Q: The target is an antibiotic biosynthesis monooxygenase from Streptomyces: MPVVVATVRTKPGRREDVLAAFRRHTPAVHAEPGCLLYAVHSGEDRVTVIENWADQASLDAHSAGPALEAIGAEIAEALAAPVDVAVLQPVPAGEPGKDRLPQT

The starting binder is an antibody Fv: VH: QVQLVQSGAEVKKPGASVKVSCKASGYTNLAYYINWVRQAPGQGLEWMGEILIFSSYAYYDEKFQGRVTMTRDTSISTAYMELSRLRSDDTAVYYCARSELWYPIGLAYWGQGTTVTVSS VL: DIQMTQSPSFLSASVGDRVTITCRASQSISDYLAWYQQKPEKAPKRLIYKASSLDSGVPSRFSGSGSGTEFTLTISSLQPEDFATYYCQQDLLKSRTFGQGTKLEIK

Modelled complex:
């Protein structure tokens, strides 16, 4: 179950435009098969999405999907740098339930 | 410092396949494409397709659809292009080149090229 | 697919000349255009991206302009090391098509 951390660095004054694009399309991403989590977070001059997908096939379909394409088209001019994406695997350890992403 | 290092020259007969590798170094972000571009002797640059590294989504130019397969292995930072049913007019230098997801800055980094010669 | 047409296909000029190469797209590509320089037996090198942004380490004698369907690459004072083939490439739609190239030779 791959975990994705994607960080978008925003141009000065453009963070809210990026957040608006994610707000518009996040419902469509949540409806995609295998989307376990798609959680948008804001920080100083950045927007970070924490994602969890059922399998690689679900992530592949998402990466080719219309919702992600629309987000990319809407935010391209607001980016200060290339997007940073890490694809991660969970490492189970310690108390069950504290070593994995929340599902709510 | 991003570097792209390609596999060595290949000589093939018509009807065979070739698989060219492109190893990336100096990089940990996965939000990029590896593009494949070829150049026949004395000719211009021809875009063949691209693969998105953090997934396995690939897009092929129509001219190569059905003959080309682009893959990647993120554990060794390597992308591959396989071209099947080779013809003499597939003789070319094959380049890999990197572009960025959603950040339209063209092809910033290029491999050194791999010469593929197809002859009987 | 978007067709990219360069003109001229071949150009001969002297050191010190101002050189202009034109690239036309078959439909609007906004400013999603890159320029590359390729010397014999070498990989292409990006000079310009987003129509007018000069890549790091590229001499200031190189400049790019245009948007929509018409774009130019200008070398303000040609140097001996500028002998090369130049390509434009659109970066809006897949396939990411190249122009046919402009071969620049020094007289």
């Amino acid at each position: 179950m791959p975990v994705v951390v994607a960080t978008v660095r925003t141009k000065p004054g453009r963070r809210e435009d990026v957040l608006a694009a994610f707000r518009r399309h996040t419902p469509a991403v949540h409806a995609e098969p295998g989307c376990l989590l798609y959680a948008v977070h804001s920080g100083e001059d950045r927007v970070t999405v924490i994602e969890n997908w059922a399998d690689q096939a679900s992530l592949d379909a998402h990466s080719a999907g219309p919702a992600l394409e629309a987000i990319g088209a809407e935010i391209a001019e607001a980016l200060a740098a290339p997007v940073d994406v890490a694809v991660l695997q969970p490492v189970p350890a310690g108390e069950p339930g504290k070593d994995r992403l929340p599902q709510t | 410092q991003v570097q792209l290092v390609q596999s060595g020259a290949e000589v093939k007969k018509p009807g065979a396949s070739v698989k060219v590798s492109c190893k990336a170094s100096g990089y940990t972000n996965l939000a990029y494409y590896i593009n494949w571009v070829r150049q026949a002797p004395g000719q211009g640059l021809e875009w063949m397709g691209e693969i998105l590294i953090f997934s396995s989504y690939a897009y092929y130019d129509e001219k190569f659809q059905g003959r080309v397969t682009m893959t990647r292995d993120t554990s060794i930072s390597t992308a591959y292009m396989e071209l099947s049913r080779l013809r003499s007019d597939d003789t070319a230098v094959y380049y890999c080149a990197r572009s960025e997801l959603w950040y339209p800055i063209g092809l910033a980094y290029w491999g050194q090229g791999t010469t593929v010669t197809v002859s009987s | 697919d978007i067709q990219m047409t360069q003109s001229p296909s071949f150009l001969s000029a002297s050191v010190g000349d101002r050189v202009t190469i034109t690239c036309r797209a078959s439909q609007s590509i906004s400013d999603y255009l890159a320029w590359y320089q390729q010397k014999p037996e070498k990989a292409p090198k990006r000079l310009i991206y987003k129509a007018s942004s000069l890549d790091s380490g590229v001499p200031s004698r190189f400049s790019g302009s245009g948007s929509g369907t018409e774009f130019t690459l200008t070398i303000s004072s040609l140097q001996p090391e500028d002998f090369a083939t130049y390509y434009c490439q659109q970066d809006l739609l897949k396939s990411r098509t190249f122009g046919q190239g402009t071969k620049l030779e020094i007289k």

How does it sit?

A: All structures and outcomes here are computed predictions, not experimental findings. Binder residues are marked HC (heavy chain) or LC (light chain) and numbered sequentially along each chain; unmarked residues are the target's.

HC Asn29, HC Leu30 and HC Ala31 lie along the stretch from Val83 to Val87, mostly strand. HC Phe54 bridges that strand and a helix, where HC Ser55 and HC Ser56 hydrogen-bond to Ser63 and Asp60, respectively. HC Trp102 and HC Tyr103 cover largely nonpolar helix and loop surfaces, while the light chain meets Glu77.

Q: Is HC Asn29Val + HC Ser55His + HC Tyr103Glu beneficial for binding?

A: No, it is predicted to be highly detrimental, and the mutant has no reliable pose. It removes side chains that hydrogen-bond to the Val83 and Val85 backbone and to Ser63, and puts a charge where a ring covers Leu79 through Pro82. Any of these could hurt.

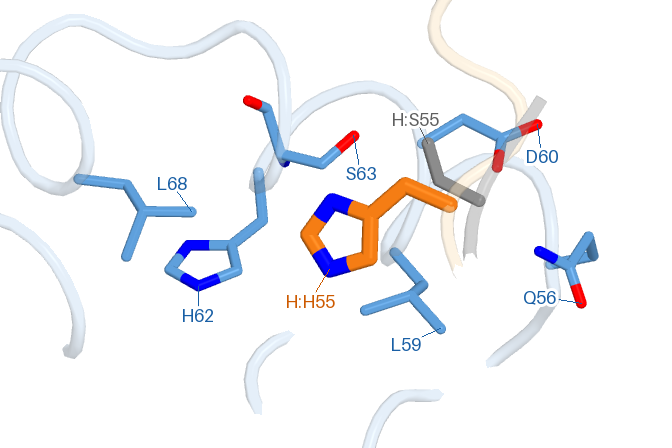
HC Ser55His overlaid on the earlier pose, with the old side chain gray, the new one orange and target residues, including Asp60 and Ser63, blue. These views use one predicted model apiece and draw its polar contacts as dashes; the text goes by what most predictions agree on, which may be fewer bonds.

Q: Does HC Asn29Ile + HC Ala31Leu + HC Glu100Leu compromise binding?

A: Yes, severely, in the prediction. Its placement is uncertain, but isoleucine cannot make asparagine's side-chain hydrogen bonds, and leucine may crowd the spot where HC Ala31 meets Val83 and Val85.

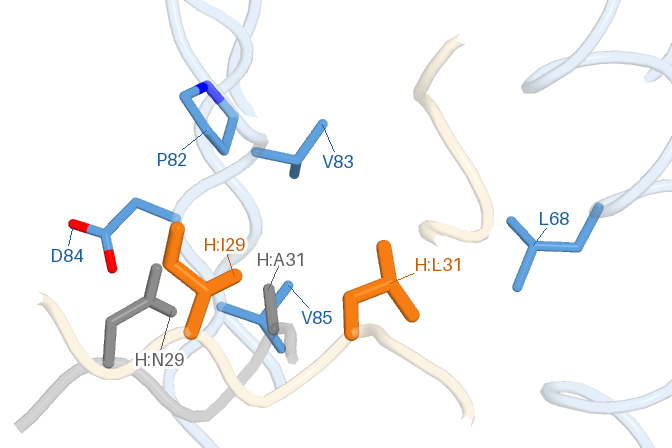
HC Ala31Leu + HC Asn29Ile near Val83, Asp84 and Val85.

Q: Does HC Leu30Asp + HC Ser56Phe + HC Tyr103Arg make a weaker binder?

A: Yes, a far weaker one is predicted, with no dependable pose. Charges replace side chains resting on nonpolar Val87 and Leu79, and phenylalanine lacks a hydroxyl for Asp60, all plausible mismatches.

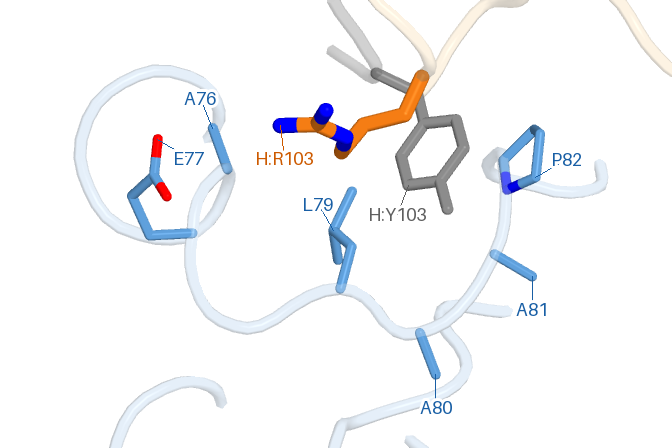
HC Tyr103Arg overlaid on the earlier pose, near Leu79 through Pro82.

Q: Can HC Leu101Phe + HC Ala108Glu be regarded as helpful?

A: No, modelled binding is far worse. HC Leu101 only grazes Val83, HC Ala108 has no lasting target contact, and the mutant cannot be placed reliably, so contacts do not explain this.

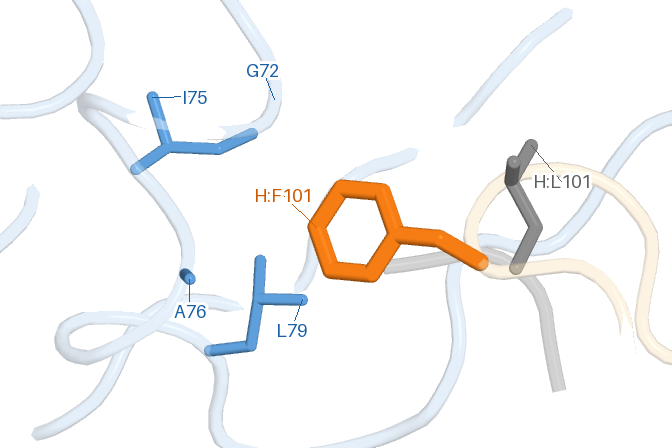
HC Leu101Phe near Ile75, Ala76 and Leu79.

Q: Does HC Phe54Arg + HC Trp102Phe impair binding?

A: Yes, the predicted loss is large, and the pose is unresolved. Originally HC Phe54 rests against Leu59, Ser63, Val85 and Val87, and HC Trp102 against Leu68, Gly72, Ile75 and Val83. A charge and a smaller ring probably serve these greasy patches poorly.

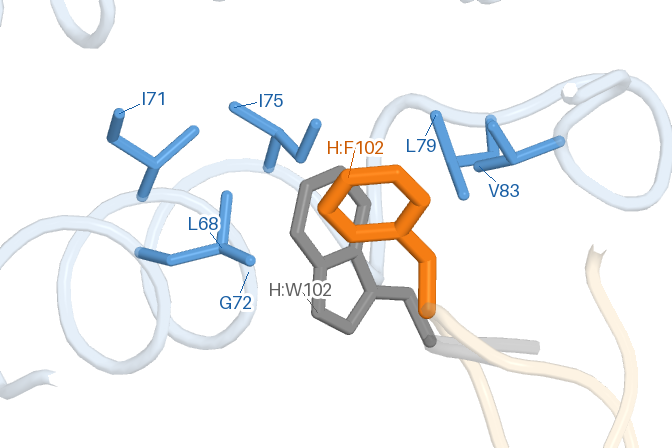
HC Trp102Phe overlaid on the earlier pose, near Leu68, Ile75 and Val83.

Q: Is binding weaker with HC Leu30Asp + HC Tyr57Arg?

A: Yes, it is computed to be much weaker, without a clear pose. Both substitutions bring charge to nonpolar contacts, at Val87 and Ala64, which may be the cost.

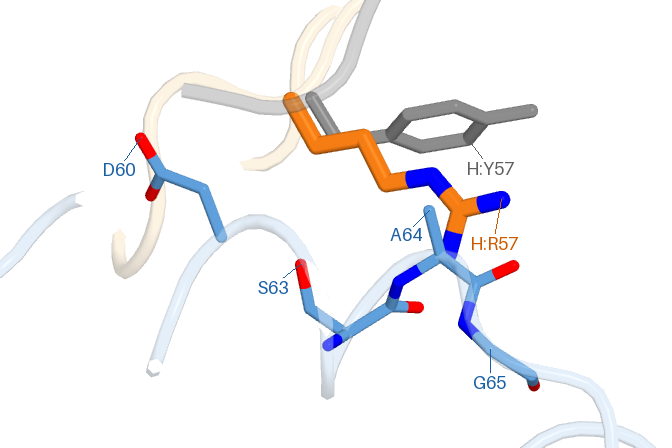
HC Tyr57Arg overlaid on the earlier pose, near Ser63 and Ala64.

Q: Is HC Ser56Tyr + HC Leu101Lys + LC Tyr32Ala beneficial?

A: No, it is predicted to be very harmful. The new contacts are uncertain, but alanine cannot keep tyrosine's hydrogen bond to Glu77, and bulk beside Asp60 or charge near Val83 may add trouble.

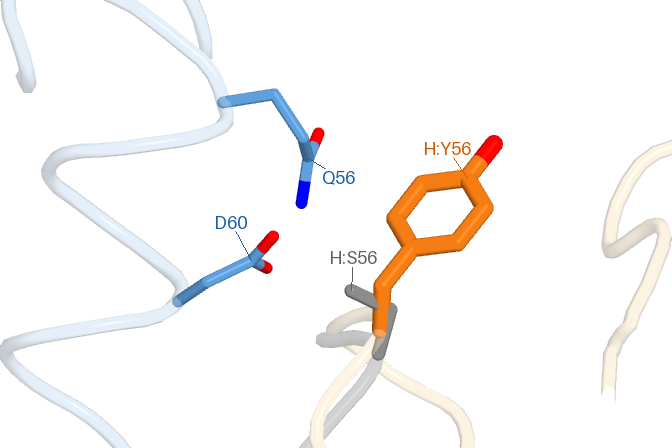
HC Ser56Tyr near the target's Gln56 and Asp60.

Q: Does HC Ser56His alone compromise binding?

A: No, its predicted binding about matches the starting design, which remains the best design so far. Histidine keeps the hydrogen bonds to Asp60 and adds packing against Gln56 and Asp60, so a larger polar side chain appears to fit.

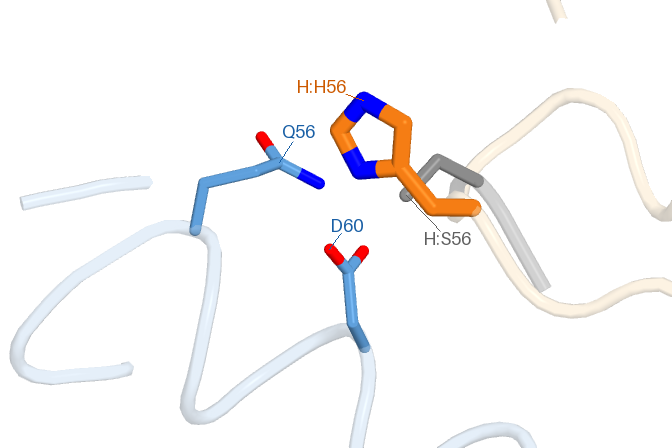
HC Ser56His near the target's Gln56 and Asp60.

Q: Does HC Ser56Leu + HC Tyr103Trp + LC Tyr32Ala weaken binding?

A: Yes, it is modelled as weaker, with no trustworthy pose. Losing the hydroxyls facing Asp60 and Glu77 could matter, as could the larger ring beside Pro82.

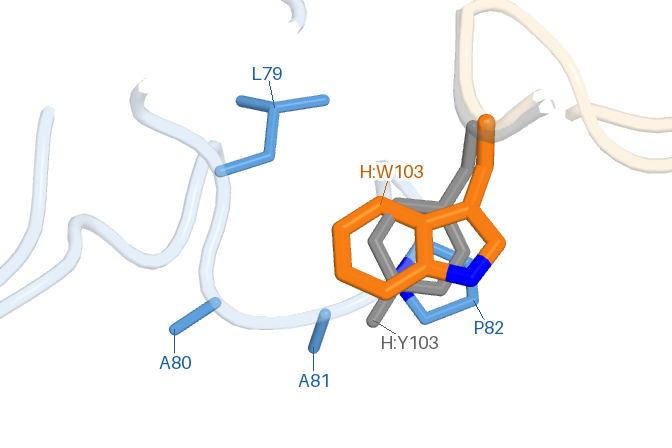
HC Tyr103Trp near Leu79 through Pro82.

Q: Does HC Leu30Val + HC Trp102Gln help engage the target?

A: No, predicted binding falls sharply, and no pose is convincing. Valine may fit the strand less well, where HC Leu30 pairs backbone to backbone with Val85, and glutamine lacks tryptophan's broad nonpolar face.

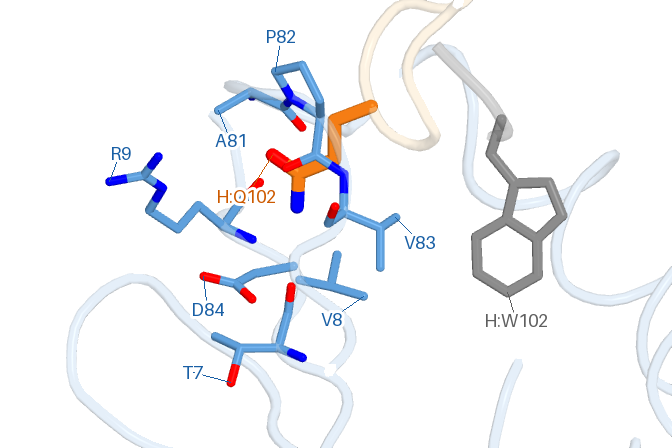
HC Trp102Gln overlaid on the earlier pose, near Val8, Pro82 and Val83.

Q: Does HC Ala31Gly compromise binding?

A: No, it is a predicted improvement and is carried forward. Alanine presses against Val83 and Val85, whereas glycine only brushes them. Less contact does not itself explain a gain; perhaps losing the methyl lets the loop settle more comfortably along the strand.

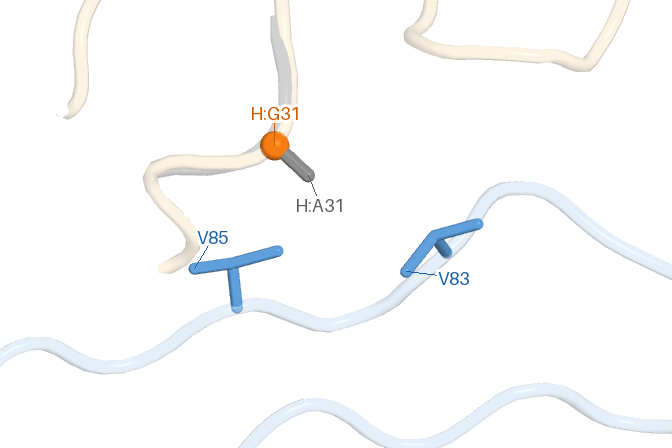
HC Ala31Gly near Val83 and Val85.

Q: On that background, does HC Phe54Leu + HC Glu100Lys make a weaker binder?

A: Yes, far weaker by prediction, with its placement in doubt. Leucine may not fill the ring's space against Leu59, Ser63 and Val85, and the charge reversal beside Pro82 could also contribute.

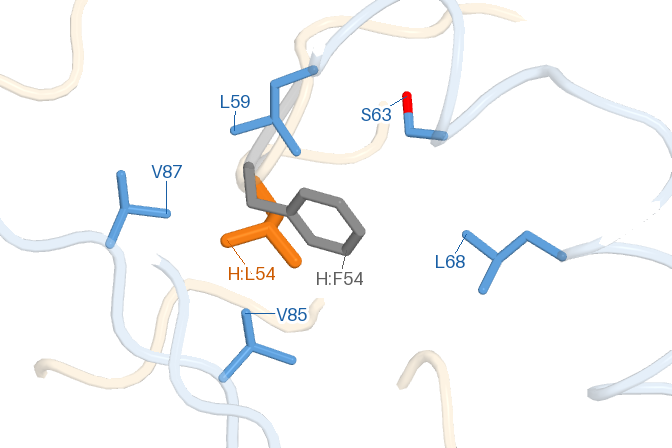
HC Phe54Leu overlaid on the earlier pose, near Leu59, Ser63 and Val85.

Q: Is HC Asn29Arg + HC Ser56Asn + HC Tyr103Gln beneficial?

A: No, the prediction is that it is probably detrimental. HC Asn56 keeps the bonds to Asp60, but HC Arg29 loses those to the Val83 and Val85 backbone. HC Gln103 still meets Leu79 and Pro82 but gives up Ala80 and Ala81.

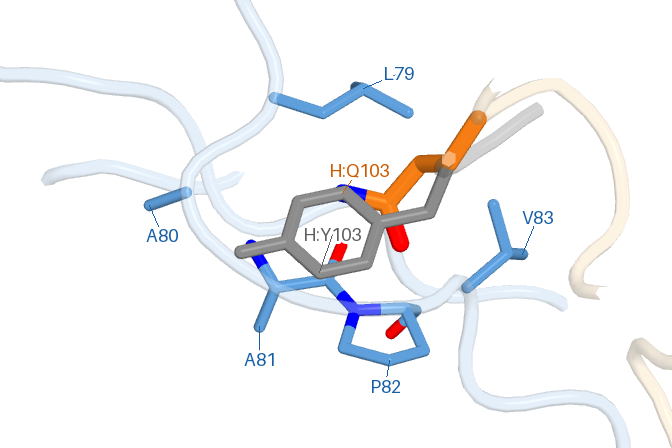
HC Tyr103Gln near Leu79 through Val83.

Q: Does HC Tyr57Ala + HC Glu100Tyr set binding back?

A: No, modelled binding improves, and both substitutions join the best design so far. The partners stay the same: Ala64 for HC Ala57 and Pro82 for HC Tyr100. An aromatic ring may suit proline better than a carboxylate does, but neither substitution is tested alone.

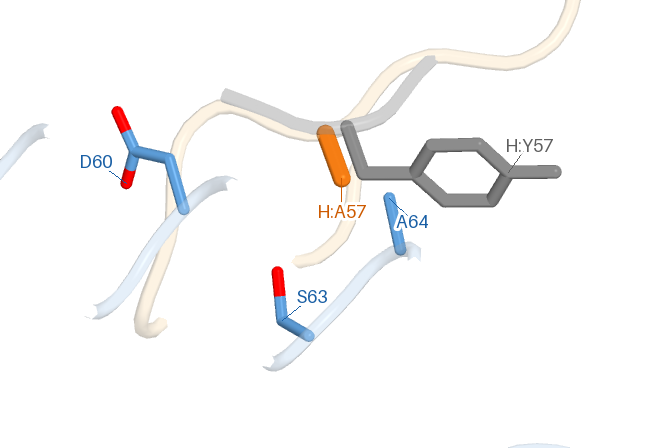
HC Tyr57Ala near Asp60, Ser63 and Ala64.

Q: Is binding weaker with HC Asn29His + HC Ile105Thr?

A: Yes, it is predicted to be far weaker. Histidine stays against Asp84 but loses the bonds to the Val83 and Val85 backbone, and HC Phe54 loses Leu59. Neither side chain at HC position 105 steadily touches the target, so any effect there is presumably indirect.

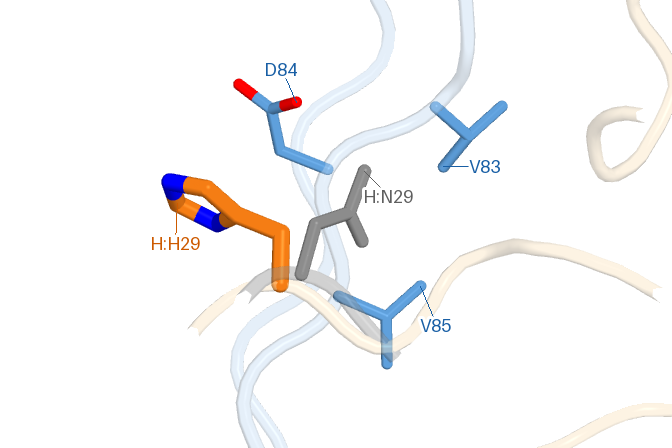
HC Asn29His near Val83, Asp84 and Val85.

Q: Can HC Asn29His + HC Ser56His + LC Asp31Asn be regarded as beneficial?

A: No, it makes little predicted difference and is not kept. HC His29 trades its bonds to the target backbone for one to Asp84, HC His56 adds packing on Gln56 and Asp60, and HC Leu30 gains packing on Val85. LC Asn31 removes a like charge near Glu77, but the LC Lys50 salt bridge to Glu77 disappears, as does the HC Ala57 contact with Ala64. Gains and losses may cancel.

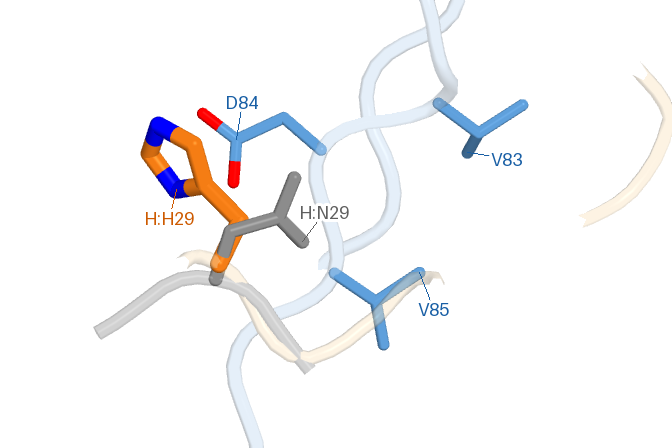
HC Asn29His beside Asp84, with Val83 and Val85.

Q: Does HC Asn29His + HC Ser56His + LC Asp91Tyr compromise binding?

A: No, it is a predicted improvement, and all three are kept. HC His29 rests on Asp84 without asparagine's hydrogen bonds, while HC His56 holds Asp60 and reaches Gln56. HC Leu30 gains packing on Val85, HC Phe54 on Val87 and HC Trp102 on Val8, though HC Ala57 loses Ala64.

LC position 91 has no steady target contact before or after. Because the previous mutant shares both histidines, the difference points to the light chain: an indirect effect of LC Tyr91, retention of LC Asp31, or both.

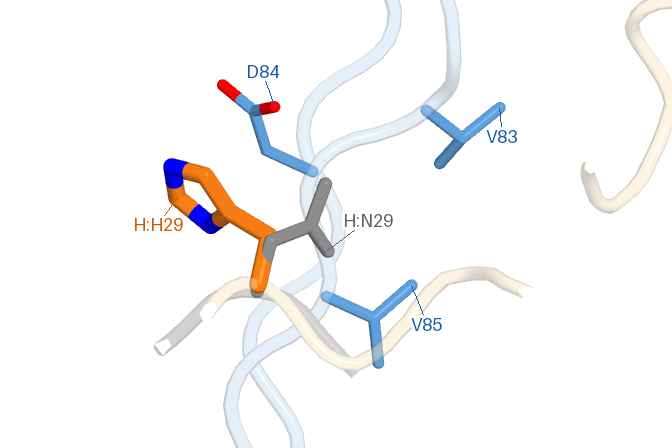
HC Asn29His with the target's Val83 through Val85.

Q: Which design is best overall?

A: The one carrying HC Asn29His + HC Ala31Gly + HC Ser56His + HC Tyr57Ala + HC Glu100Tyr + LC Asp91Tyr, predicted to bind far better than the start, with a confidently modelled interface: VH: QVQLVQSGAEVKKPGASVKVSCKASGYTHLGYYINWVRQAPGQGLEWMGEILIFSHAAYYDEKFQGRVTMTRDTSISTAYMELSRLRSDDTAVYYCARSYLWYPIGLAYWGQGTTVTVSS VL: DIQMTQSPSFLSASVGDRVTITCRASQSISDYLAWYQQKPEKAPKRLIYKASSLDSGVPSRFSGSGSGTEFTLTISSLQPEDFATYYCQQYLLKSRTFGQGTKLEIK

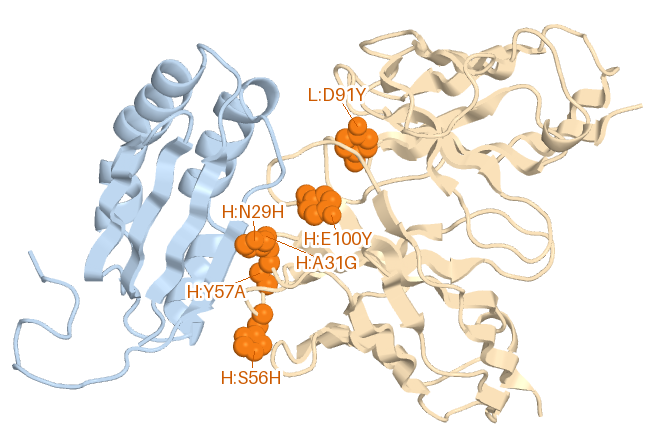
The final complex, with the target pale blue, the binder pale orange and side chains that differ from the start as orange spheres.

Q: What does this target want from a binder?

A: The predictions favor a nonpolar core: HC Leu30 and HC Phe54 against Val85 and Val87, HC Trp102 among Leu68, Ile75 and Val83, and HC Tyr103 over Leu79 through Pro82. Around it they favor hydrogen bonding from HC Ser55 to Ser63, serine or histidine at HC position 56 for Asp60, and LC Lys50 opposite Glu77.

Glycine at HC position 31 is the only gain isolated by a single substitution. HC Ala57 with HC Tyr100, and LC Tyr91 with the two histidines, are favored as groups. The predictions argue against charging or shrinking the core side chains and against nonpolar replacements at HC positions 29 and 56, though those warnings all come from mutants with several substitutions.